# Designing a nanobody against FabZ

The target is 3-hydroxyacyl-[acyl-carrier-protein] dehydratase FabZ from Gammaproteobacteria: MNGLDVFEHWSVLVSEILIEEILDLIPHRYPFVLVDRVMSCEVNECIHAIKNVTINEPFFTGHFPKKPVMPGVLMIEAMAQAAGILMLASDTQPSDEQALFVLAGVDHARFKQMVTPGDQLHLYLTLDKVRRGIAAFSGEIKVLDRVVCTASLLLAKR

The starting nanobody, numbered sequentially along its chain: QVKLQESGGGLVQPGGSLRLSCASSVPISRISIMGWYRQAPGKQRELVAGINHKSDTKYADSVKGRFTISRDDAKNTVFLQMNSLTTEDTAVYYCNAILVRGLYSNDYWGQGTQVTVSS

Structure prediction before any mutation:
Amino acid sequence: MNGLDVFEHWSVLVSEILIEEILDLIPHRYPFVLVDRVMSCEVNECIHAIKNVTINEPFFTGHFPKKPVMPGVLMIEAMAQAAGILMLASDTQPSDEQALFVLAGVDHARFKQMVTPGDQLHLYLTLDKVRRGIAAFSGEIKVLDRVVCTASLLLAKR
Amino acid sequence: QVKLQESGGGLVQPGGSLRLSCASSVPISRISIMGWYRQAPGKQRELVAGINHKSDTKYADSVKGRFTISRDDAKNTVFLQMNSLTTEDTAVYYCNAILVRGLYSNDYWGQGTQVTVSS
């Protein structure tokens, strides 16, 4: 008997997911992987992940040449990737083709502070509901306990 | 790697009580599910009680109302309070931890502690 089978219907905590496993879960690759590590994940409920923002990010060459500021839309993308990891880690049977979740909507996005090289993003995504193949999330990004971004996201399973 | 160390087993008379402890080498706040299993001679190992990271609990029917599983995250320890013991509770008791990382779950087991209920 598999240990998890004994506790069917219980919430499952995933303690930590490292980059190699993240790359097994989501199809994103350099230069468009914006999650470095999952700190914890509660299956079908929420995820806490991190992204280290460095001077070496390819988008700083154009955003902006004299003032490196992480684009707000890439903060939204980082949250979407973390939400996608939650959805894929919540699939219990990794026996077939890798599913894809695509960003289908963004609501009420607010960018409250600039993000620059040296910042570590803490990505918090909570799954609010799933209806007709659309997963709705509440998202927040913090740097050193300061909120830098909030948004609601919709992800669609492709 | 999770290492589990049980303690608290021993000999007890019917109707007596014992408290088992299971100390973990890693924070139990990172472990999805911890549990107690037991194996009597000639029998298969069976679940006695389980507890998850949210402190939801599950008990075998044979121990409901007599046994209580609990956790202390600060001590990295899970406990099994066993009351109203009978000779049918005689077994080796094993601590189990289910750690889920990424796509993989791993079961970790302690060495076991003997509980003997005898007149």
């Amino acid at each position: 008997m598999n240990g998890l089978d004994v506790f069917e219907h219980w919430s499952v905590l995933v303690s930590e997911i490292l980059i190699e496993e993240i790359l097994d879960l989501i199809p994103h690759r350099y230069p468009f992987v914006l999650v470095d590590r999952v700190m914890s994940c509660e299956v079908n409920e929420c995820i806490h992940a991190i992204k280290n923002v460095t001077i070496n990010e390819p988008f700083f060459t154009g955003h902006f040449p004299k003032k490196p500021v992480m684009p707000g839309v890439l903060m939204i993308e980082a949250m979407a990737q973390a939400a996608g990891i939650l959805m894929l880690a919540s699939d219990t049977q990794p026996s077939d083709e890798q599913a894809l979740f695509v960003l289908a909507g963004v609501d009420h996005a607010r960018f409250k502070q600039m993000v620059t090289p040296g910042d570590q993003l803490h990505l918090y995504l909570t799954l609010d509901k799933v209806r007709r193949g659309i997963a709705a999330f509440s998202g927040e990004i913090k740097v050193l306990d300061r909120v830098v971004c909030t948004a609601s996201l919709l992800l669609a399973k492709r | 790697q999770v290492k589990l160390q049980e303690s608290g087993g021993g000999l007890v008379q019917p109707g007596g009580s014992l408290r088992l402890s299971c100390a973990s080498s890693v924070p139990i706040s990172r472990i999805s599910i911890m549990g107690w299993y037991r194996q009597a001679p000639g029998k298969q190992r069976e679940l006695v009680a389980g507890i998850n990271h949210k402190s939801d609990t599950k008990y075998a029917d044979s121990v409901k109302g007599r046994f209580t599983i609990s956790r202390d995250d600060a001590k990295n320890t899970v406990f099994l309070q066993m009351n109203s013991l009978t000779t049918e509770d005689t077994a080796v008791y094993y601590c189990n931890a289910i750690l889920v990382r990424g796509l993989y779950s791993n079961d970790y087991w302690g060495q076991g502690t003997q509980v003997t209920v005898s007149s």

Every structure and outcome here is predicted by a model, not measured in an experiment.

## CDR1, CDR2 and the surface around target W10

What does S32→A/K54→Q/D56→S do to the starting design? Binder S32 rests on target L13 and hydrogen-bonds to its backbone, K54 forms salt bridges with target E42 and E45, and D56 lies against target W10.

The modelled interface deteriorates sharply, and no reliable pose emerges. Removing a positive charge beside the glutamates is a plausible cause, though the three changes cannot be separated. The starting design remains the parent, the best design so far and the basis of the next trial.

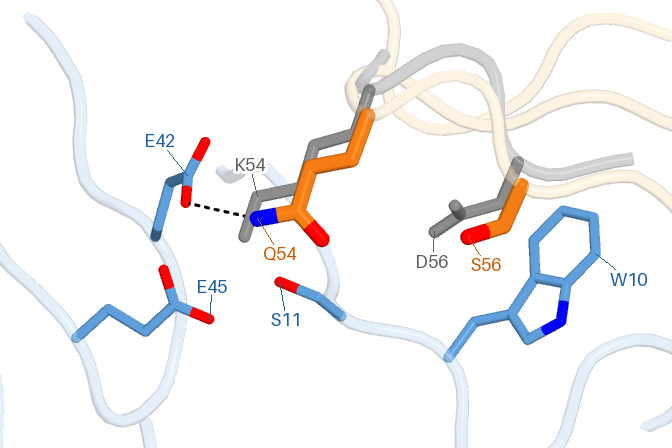
K54→Q and D56→S near target W10, E42 and E45, with old side chains gray, new ones orange and target residues blue. Dashes in these pictures mark polar contacts in a single prediction; the discussion ignores those that don't recur across predictions.

How does the more hydrophobic set S32→F/H53→L/K58→I fare? Binder S32 bonds to target L13, while H53 touches target S11, V12 and L13 and hydrogen-bonds to target E42. Binder K58 lies across target F7 and W10 and bonds to the backbone of target V6.

This variant is expected to be a much weaker binder, and its placement is uncertain. None of the new side chains can form hydrogen bonds, which may explain the loss.

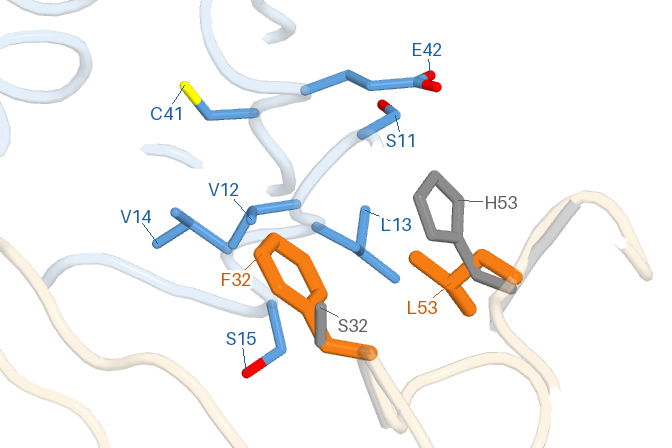
S32→F and H53→L, laid onto the parent's pose beside target S11, V12, L13 and E42.

What follows from I31→F/I98→T/L103→I? Binder I31 only grazes target L13, I98 sits against target G3, L4 and F7, and L103 meets target L25.

The modelled interaction gets weaker. F31 stays peripheral. T98 keeps target L4 and bonds to the backbone of target G3 but leaves F7, while I103 trades target L25 for a backbone hydrogen bond to target E21. Binder V100 also loses target V12. The polar gains may not repay the lost hydrophobic contact.

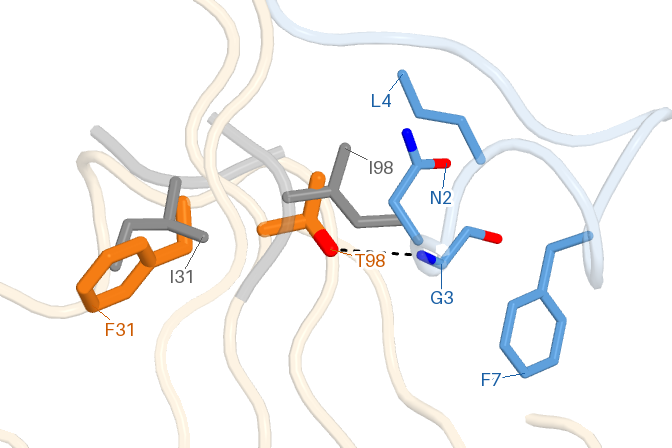
I98→T and I31→F, shown with target G3, L4 and F7.

What is the effect of R30→Y/I33→W/K54→E? Binder R30 brushes target L13 and S15, I33 nestles against target F7 and W10, and K54 pairs with target E42 and E45.

The modelled interface deteriorates badly, leaving no dependable structure. A glutamate facing glutamates should be repelled, and a tryptophan could crowd the target's aromatic rings, so either may be responsible.

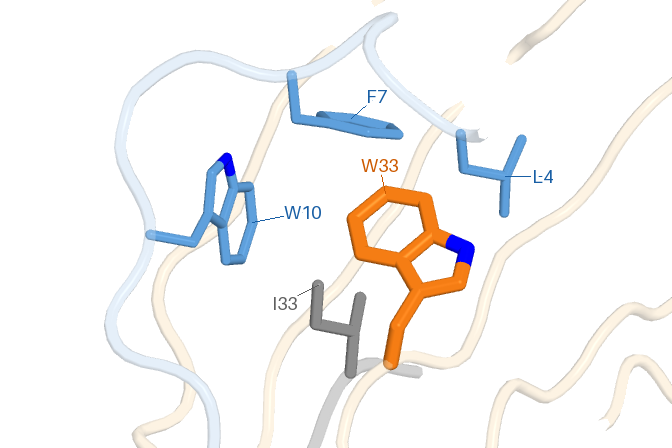
I33→W beside target L4, F7 and W10.

And I33→V alone, which takes one carbon from the side chain touching target F7 and W10?

The modelled interaction gets much weaker, and the nanobody cannot be placed with confidence. In this parent the extra carbon may help seat CDR1, but no contacts are available to explain so large an effect.

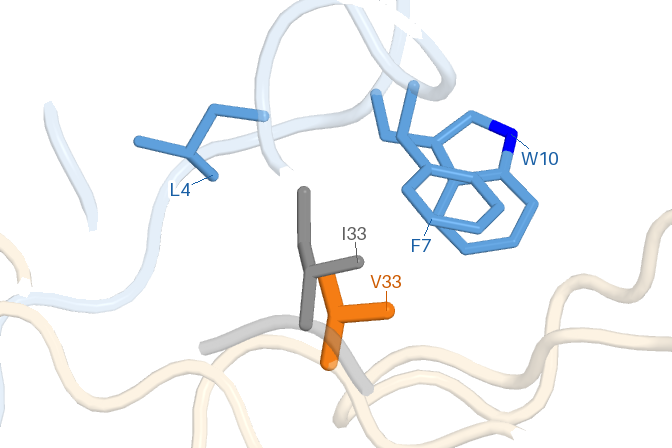
I33→V beside target L4, F7 and W10.

How does the design respond to S32→R/H53→R/S105→I? Binder S32 and H53 both touch target L13, H53 also bonds to target E42, and S105 lies against target L4.

The result is expected to be a far weaker binder, with no settled pose. Arginine could in principle pair with target E42, but long side chains may not fit where the binder closely approaches the target's backbone.

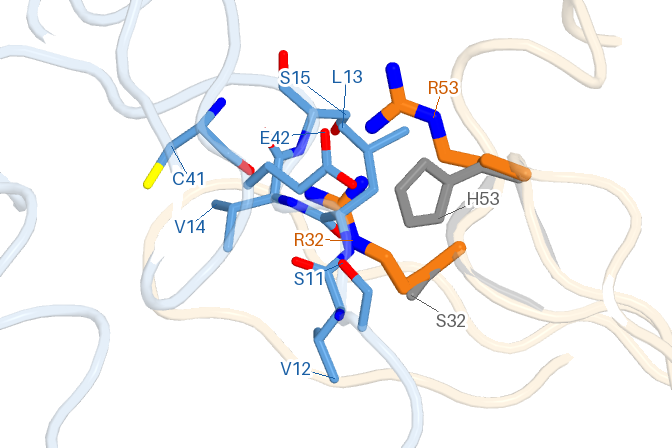
S32→R and H53→R, laid onto the parent's pose near target V12, L13 and E42.

## CDR3 and the stretch from target S15 to E21

What happens with K54→N/R101→Y/D107→H? Binder K54 pairs with target E42 and E45, R101 forms a salt bridge with target E16, and D107 scarcely reaches target G3.

The modelled interface deteriorates severely, and no pose can be trusted. This is the third replacement of K54 to accompany a large loss, which suggests that the lysine matters, although it never changes alone.

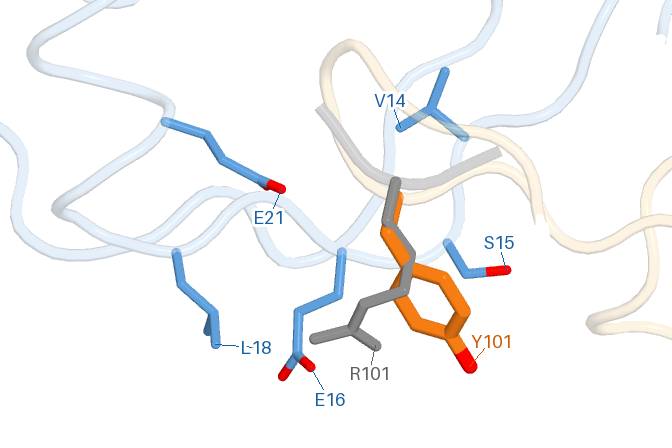
R101→Y near target S15, E16 and E21.

What about G50→E/I98→T/G102→F? Binder G50 lightly touches target F7 and W10, I98 contacts target G3, L4 and F7, and G102 skims target V14, E16, I17 and E21.

Here the modelled interaction gets far weaker, without a clear binding position. Glycine fits tight spaces and permits unusual backbone turns, so replacing either one could add to any cost of T98.

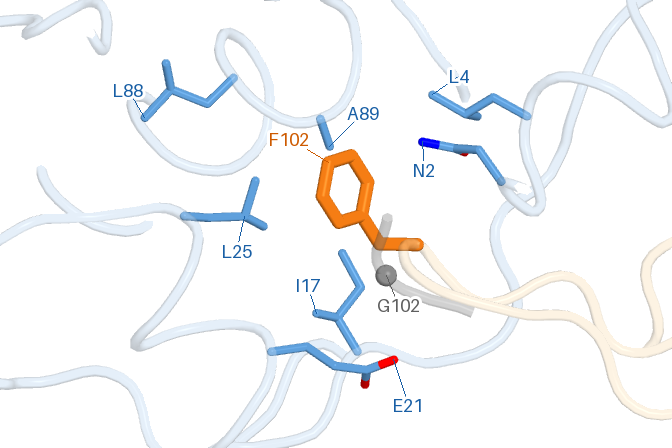
G102→F among target L4, I17, E21 and L25.

Where does R30→I/R101→L/L103→G lead? Binder R30 makes only glancing contact with target L13 and S15, R101 pairs with target E16, and L103 leans on target L25.

The modelled interface improves, and this variant becomes the parent. The backbones of I30 and G103 hydrogen-bond to target S15 and E21, respectively, and L101 settles against target S15, although binder V100 loses target L4. An exposed salt bridge often contributes little, so closer backbone contact may be worth more here. No single change can take the credit.

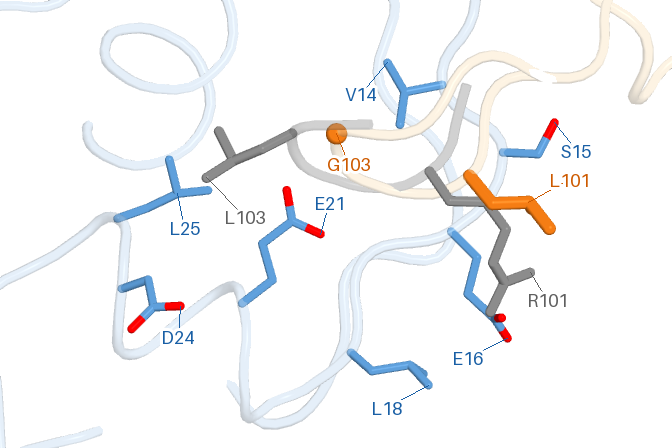
R101→L and L103→G near target S15, E16, E21 and L25.

## The aromatic patch at target F7 and W10

What does S29→N/G50→R/G103→E do to this parent? Binder S29 hardly meets target L13, G50 sits at the edge of target F7 and W10, and G103 bonds through its backbone to target E21.

The variant is expected to be a weaker binder. N29 stays marginal, and E103 keeps the backbone bond but brings a like charge against target E21. R50 reaches target W10, while binder L47 loses target V6 and F7, and binder K58 loses its bond to V6. Repulsion and crowding are both plausible causes.

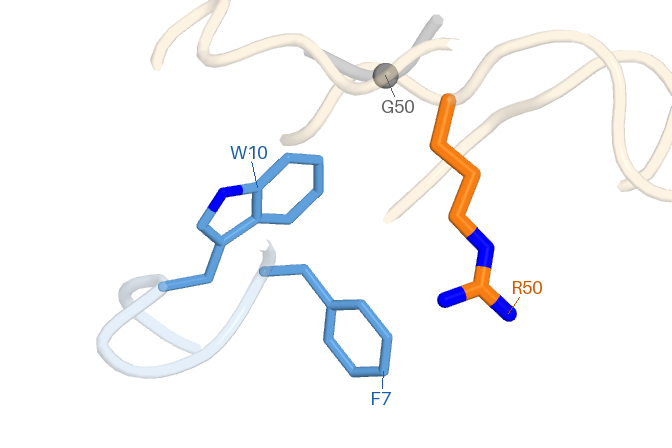
G50→R beside target F7 and W10.

How does G50→V/K58→I/L101→K compare? Binder G50 borders target F7 and W10, K58 covers both rings and bonds to target V6, and L101 rests on target S15.

The modelled interface deteriorates. V50 and I58 touch target W10, but I58 lacks the lysine's hold on target V6 and F7. K101 forms a salt bridge with target E16, while binder I30 loses its bond to target S15. Lysine probably suits position 58 because it offers both a long nonpolar stem and a hydrogen-bonding tip.

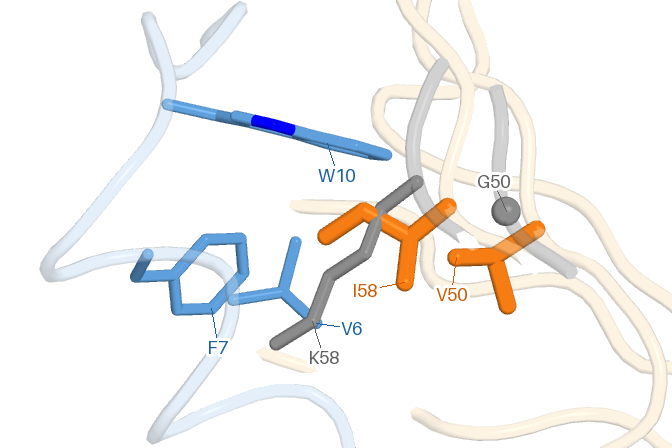
K58→I and G50→V beside target V6, F7 and W10.

What comes of I33→V/Y104→K/S105→E? Binder I33 contacts target F7 and W10, Y104 has no steady partner on the target, and S105 touches target L4.

The modelled interaction gets stronger, and all three changes carry forward. V33 touches target L4 as well as both rings, E105 stays on L4, and K104 has no lasting contact. Binder L47 loses target V6, and binder I98 loses target F7. These shifts do not clearly explain the gain. Since I33→V alone is very costly in the starting design, its effect seems to depend on the surrounding sequence.

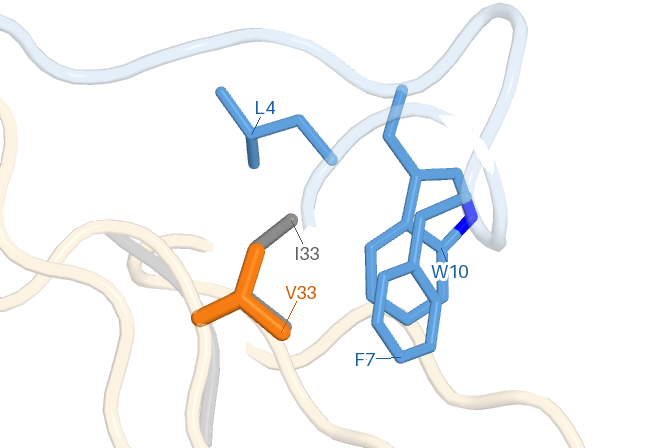
I33→V with target L4, F7 and W10.

## Along the target's backbone from S11 to E16

What is the result of L99→E/V100→I/L101→R? Binder L99 grazes target S15, V100 touches target V14 and pairs backbone to backbone with S15, and L101 lies against that same serine.

A much weaker binder is expected. I100 adds contact with target L4 and V12, R101 pairs with target E16, and E99 remains peripheral. However, binder I30 loses its bond to target S15, and binder V33 leaves target L4. The contacts do not account for the size of the drop, but regaining the salt bridge again fails to bring a net benefit.

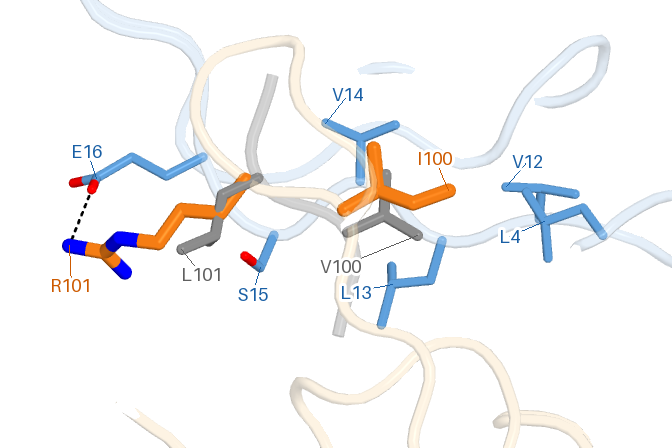
V100→I and L101→R near target V12, V14, S15 and E16.

What does S32→L do alone, replacing the serine that touches target L13 and bonds to its backbone?

The modelled interface deteriorates greatly, and the pose becomes unreliable. This trial isolates position 32. Leucine lacks the hydroxyl and takes more room, so the lost bond, the added bulk or both are likely to blame.

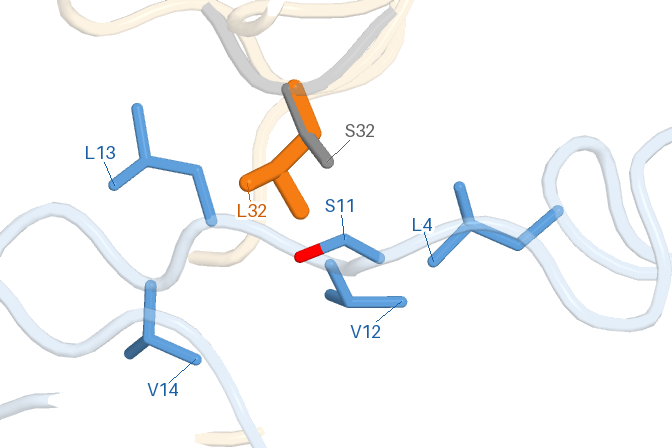
S32→L, laid onto the parent's pose beside target V12, L13 and V14.

What does N52→H do alone, replacing an asparagine that lies against target W10?

This variant is expected to be a stronger binder and becomes the parent. H52 keeps target W10 and adds a hydrogen bond to the backbone of target S11. Binder H53 gives up target S11 and V12 but regains a bond to target E42, which binder K54 now rests against, and binder V100 reaches target V12. The imidazole probably suits a site that offers an aromatic neighbour beside a free backbone group.

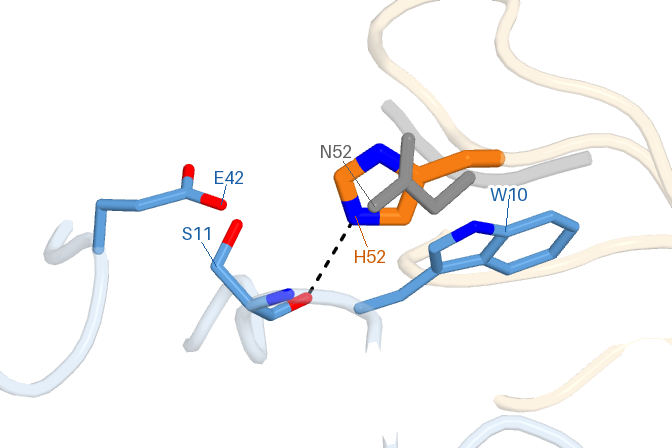
N52→H near target W10, S11 and E42.

How does I30→R/H52→N/V100→K turn out? Binder I30 bonds to target S15, H52 engages target W10 and S11, and V100 touches target V12 and V14 while pairing with the backbone of target S15.

The modelled interaction gets much weaker. R30 and N52 lack their predecessors' hydrogen bonds, although K100 keeps the valine's contacts. Packing is also lost between binder S32 and target L13, and between binder H53 and K54 and target E42. Undoing N52→H probably contributes, as may placing a charge beside the target's valines.

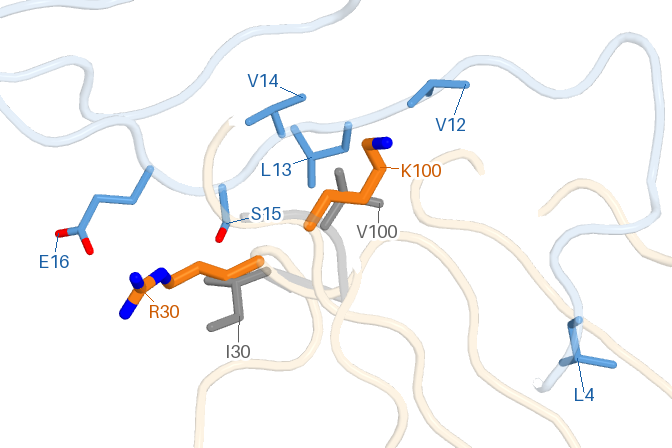
V100→K and I30→R near target V12, L13, V14 and S15.

What follows from I30→R/H53→Y/I98→L? Binder I30 bonds to target S15, H53 touches target L13 and bonds to target E42, and I98 sits on target G3 and L4.

The modelled interface deteriorates steeply. Y53 keeps the histidine's partners and adds a bond to target S11, and L98 retains target G3 and L4. R30 loses the bond to target S15, and binder K54 no longer rests on target E42. The lost backbone bond may matter, but these modest shifts explain the large drop poorly.

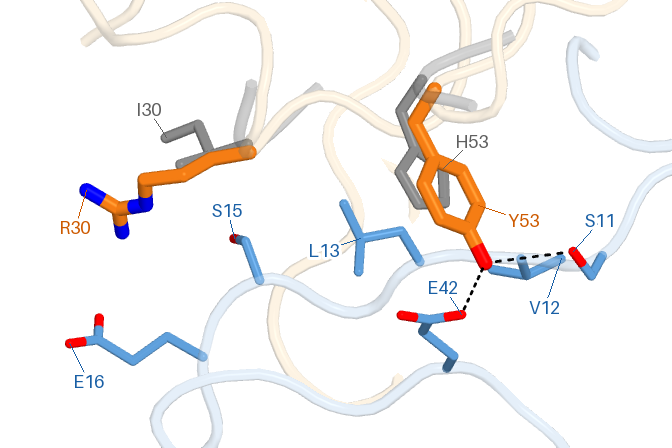
H53→Y and I30→R near target S11, L13, S15 and E42.

What happens when S32→K replaces the serine bonded to the backbone of target L13?

The variant is expected to be a far weaker binder, with no convincing pose. A charged side chain fares like the hydrophobic leucine, suggesting that the site needs serine's small size, its hydroxyl or both.

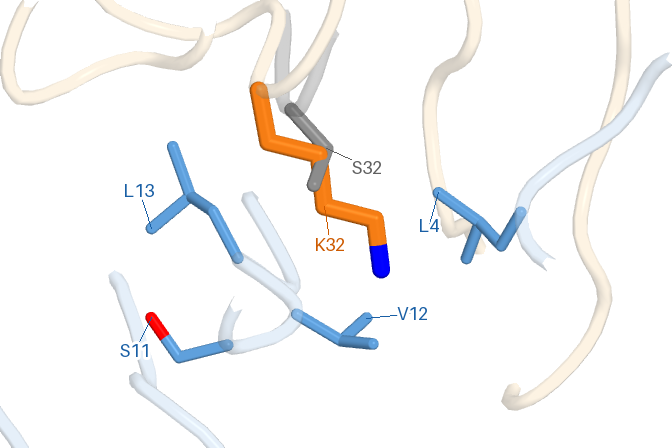
S32→K, laid onto the parent's pose beside target S11, V12 and L13.

## The whole interface

The best design comes from the N52→H trial and carries R30→I/I33→V/N52→H/R101→L/L103→G/Y104→K/S105→E. Its interface is predicted with confidence, and it is expected to be a much stronger binder than the starting nanobody.

Its sequence: QVKLQESGGGLVQPGGSLRLSCASSVPISIISVMGWYRQAPGKQRELVAGIHHKSDTKYADSVKGRFTISRDDAKNTVFLQMNSLTTEDTAVYYCNAILVLGGKENDYWGQGTQVTVSS

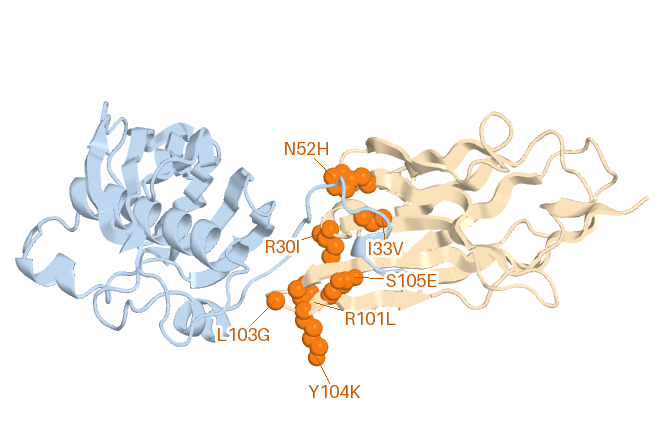
The final complex, with the target pale blue, the binder pale orange and side chains that differ from the start as orange spheres.

The predictions favor a binder that follows the target's N-terminal stretch through hydrogen bonds involving the backbone. Binder S32, H52, K58 and E105 bond to the backbones of target L13, S11, V6 and L4, respectively. The binder's own backbone meets target S15 through I30 and V100, target E16 through G102, and target E21 through G103. Single changes support serine at 32 and histidine at 52 most directly.

Around these bonds, the favored design covers target L4, F7, W10, V12 and V14 with compact branched side chains at binder positions 33, 98 and 100, helped by the ring of H52 and the stem of K58. Combined changes also point to histidine at 53 and lysine at 54, facing target E42 and E45, and to aliphatic residues at 30 and 101.

The predictions disfavor bulk at binder position 32 and, less directly, replacing the glycines at 50 and 102, removing the positive charge at 54, or placing an acid beside target E21. They give no reason to pursue a salt bridge with target E16 at the expense of binder I30's backbone bond to target S15.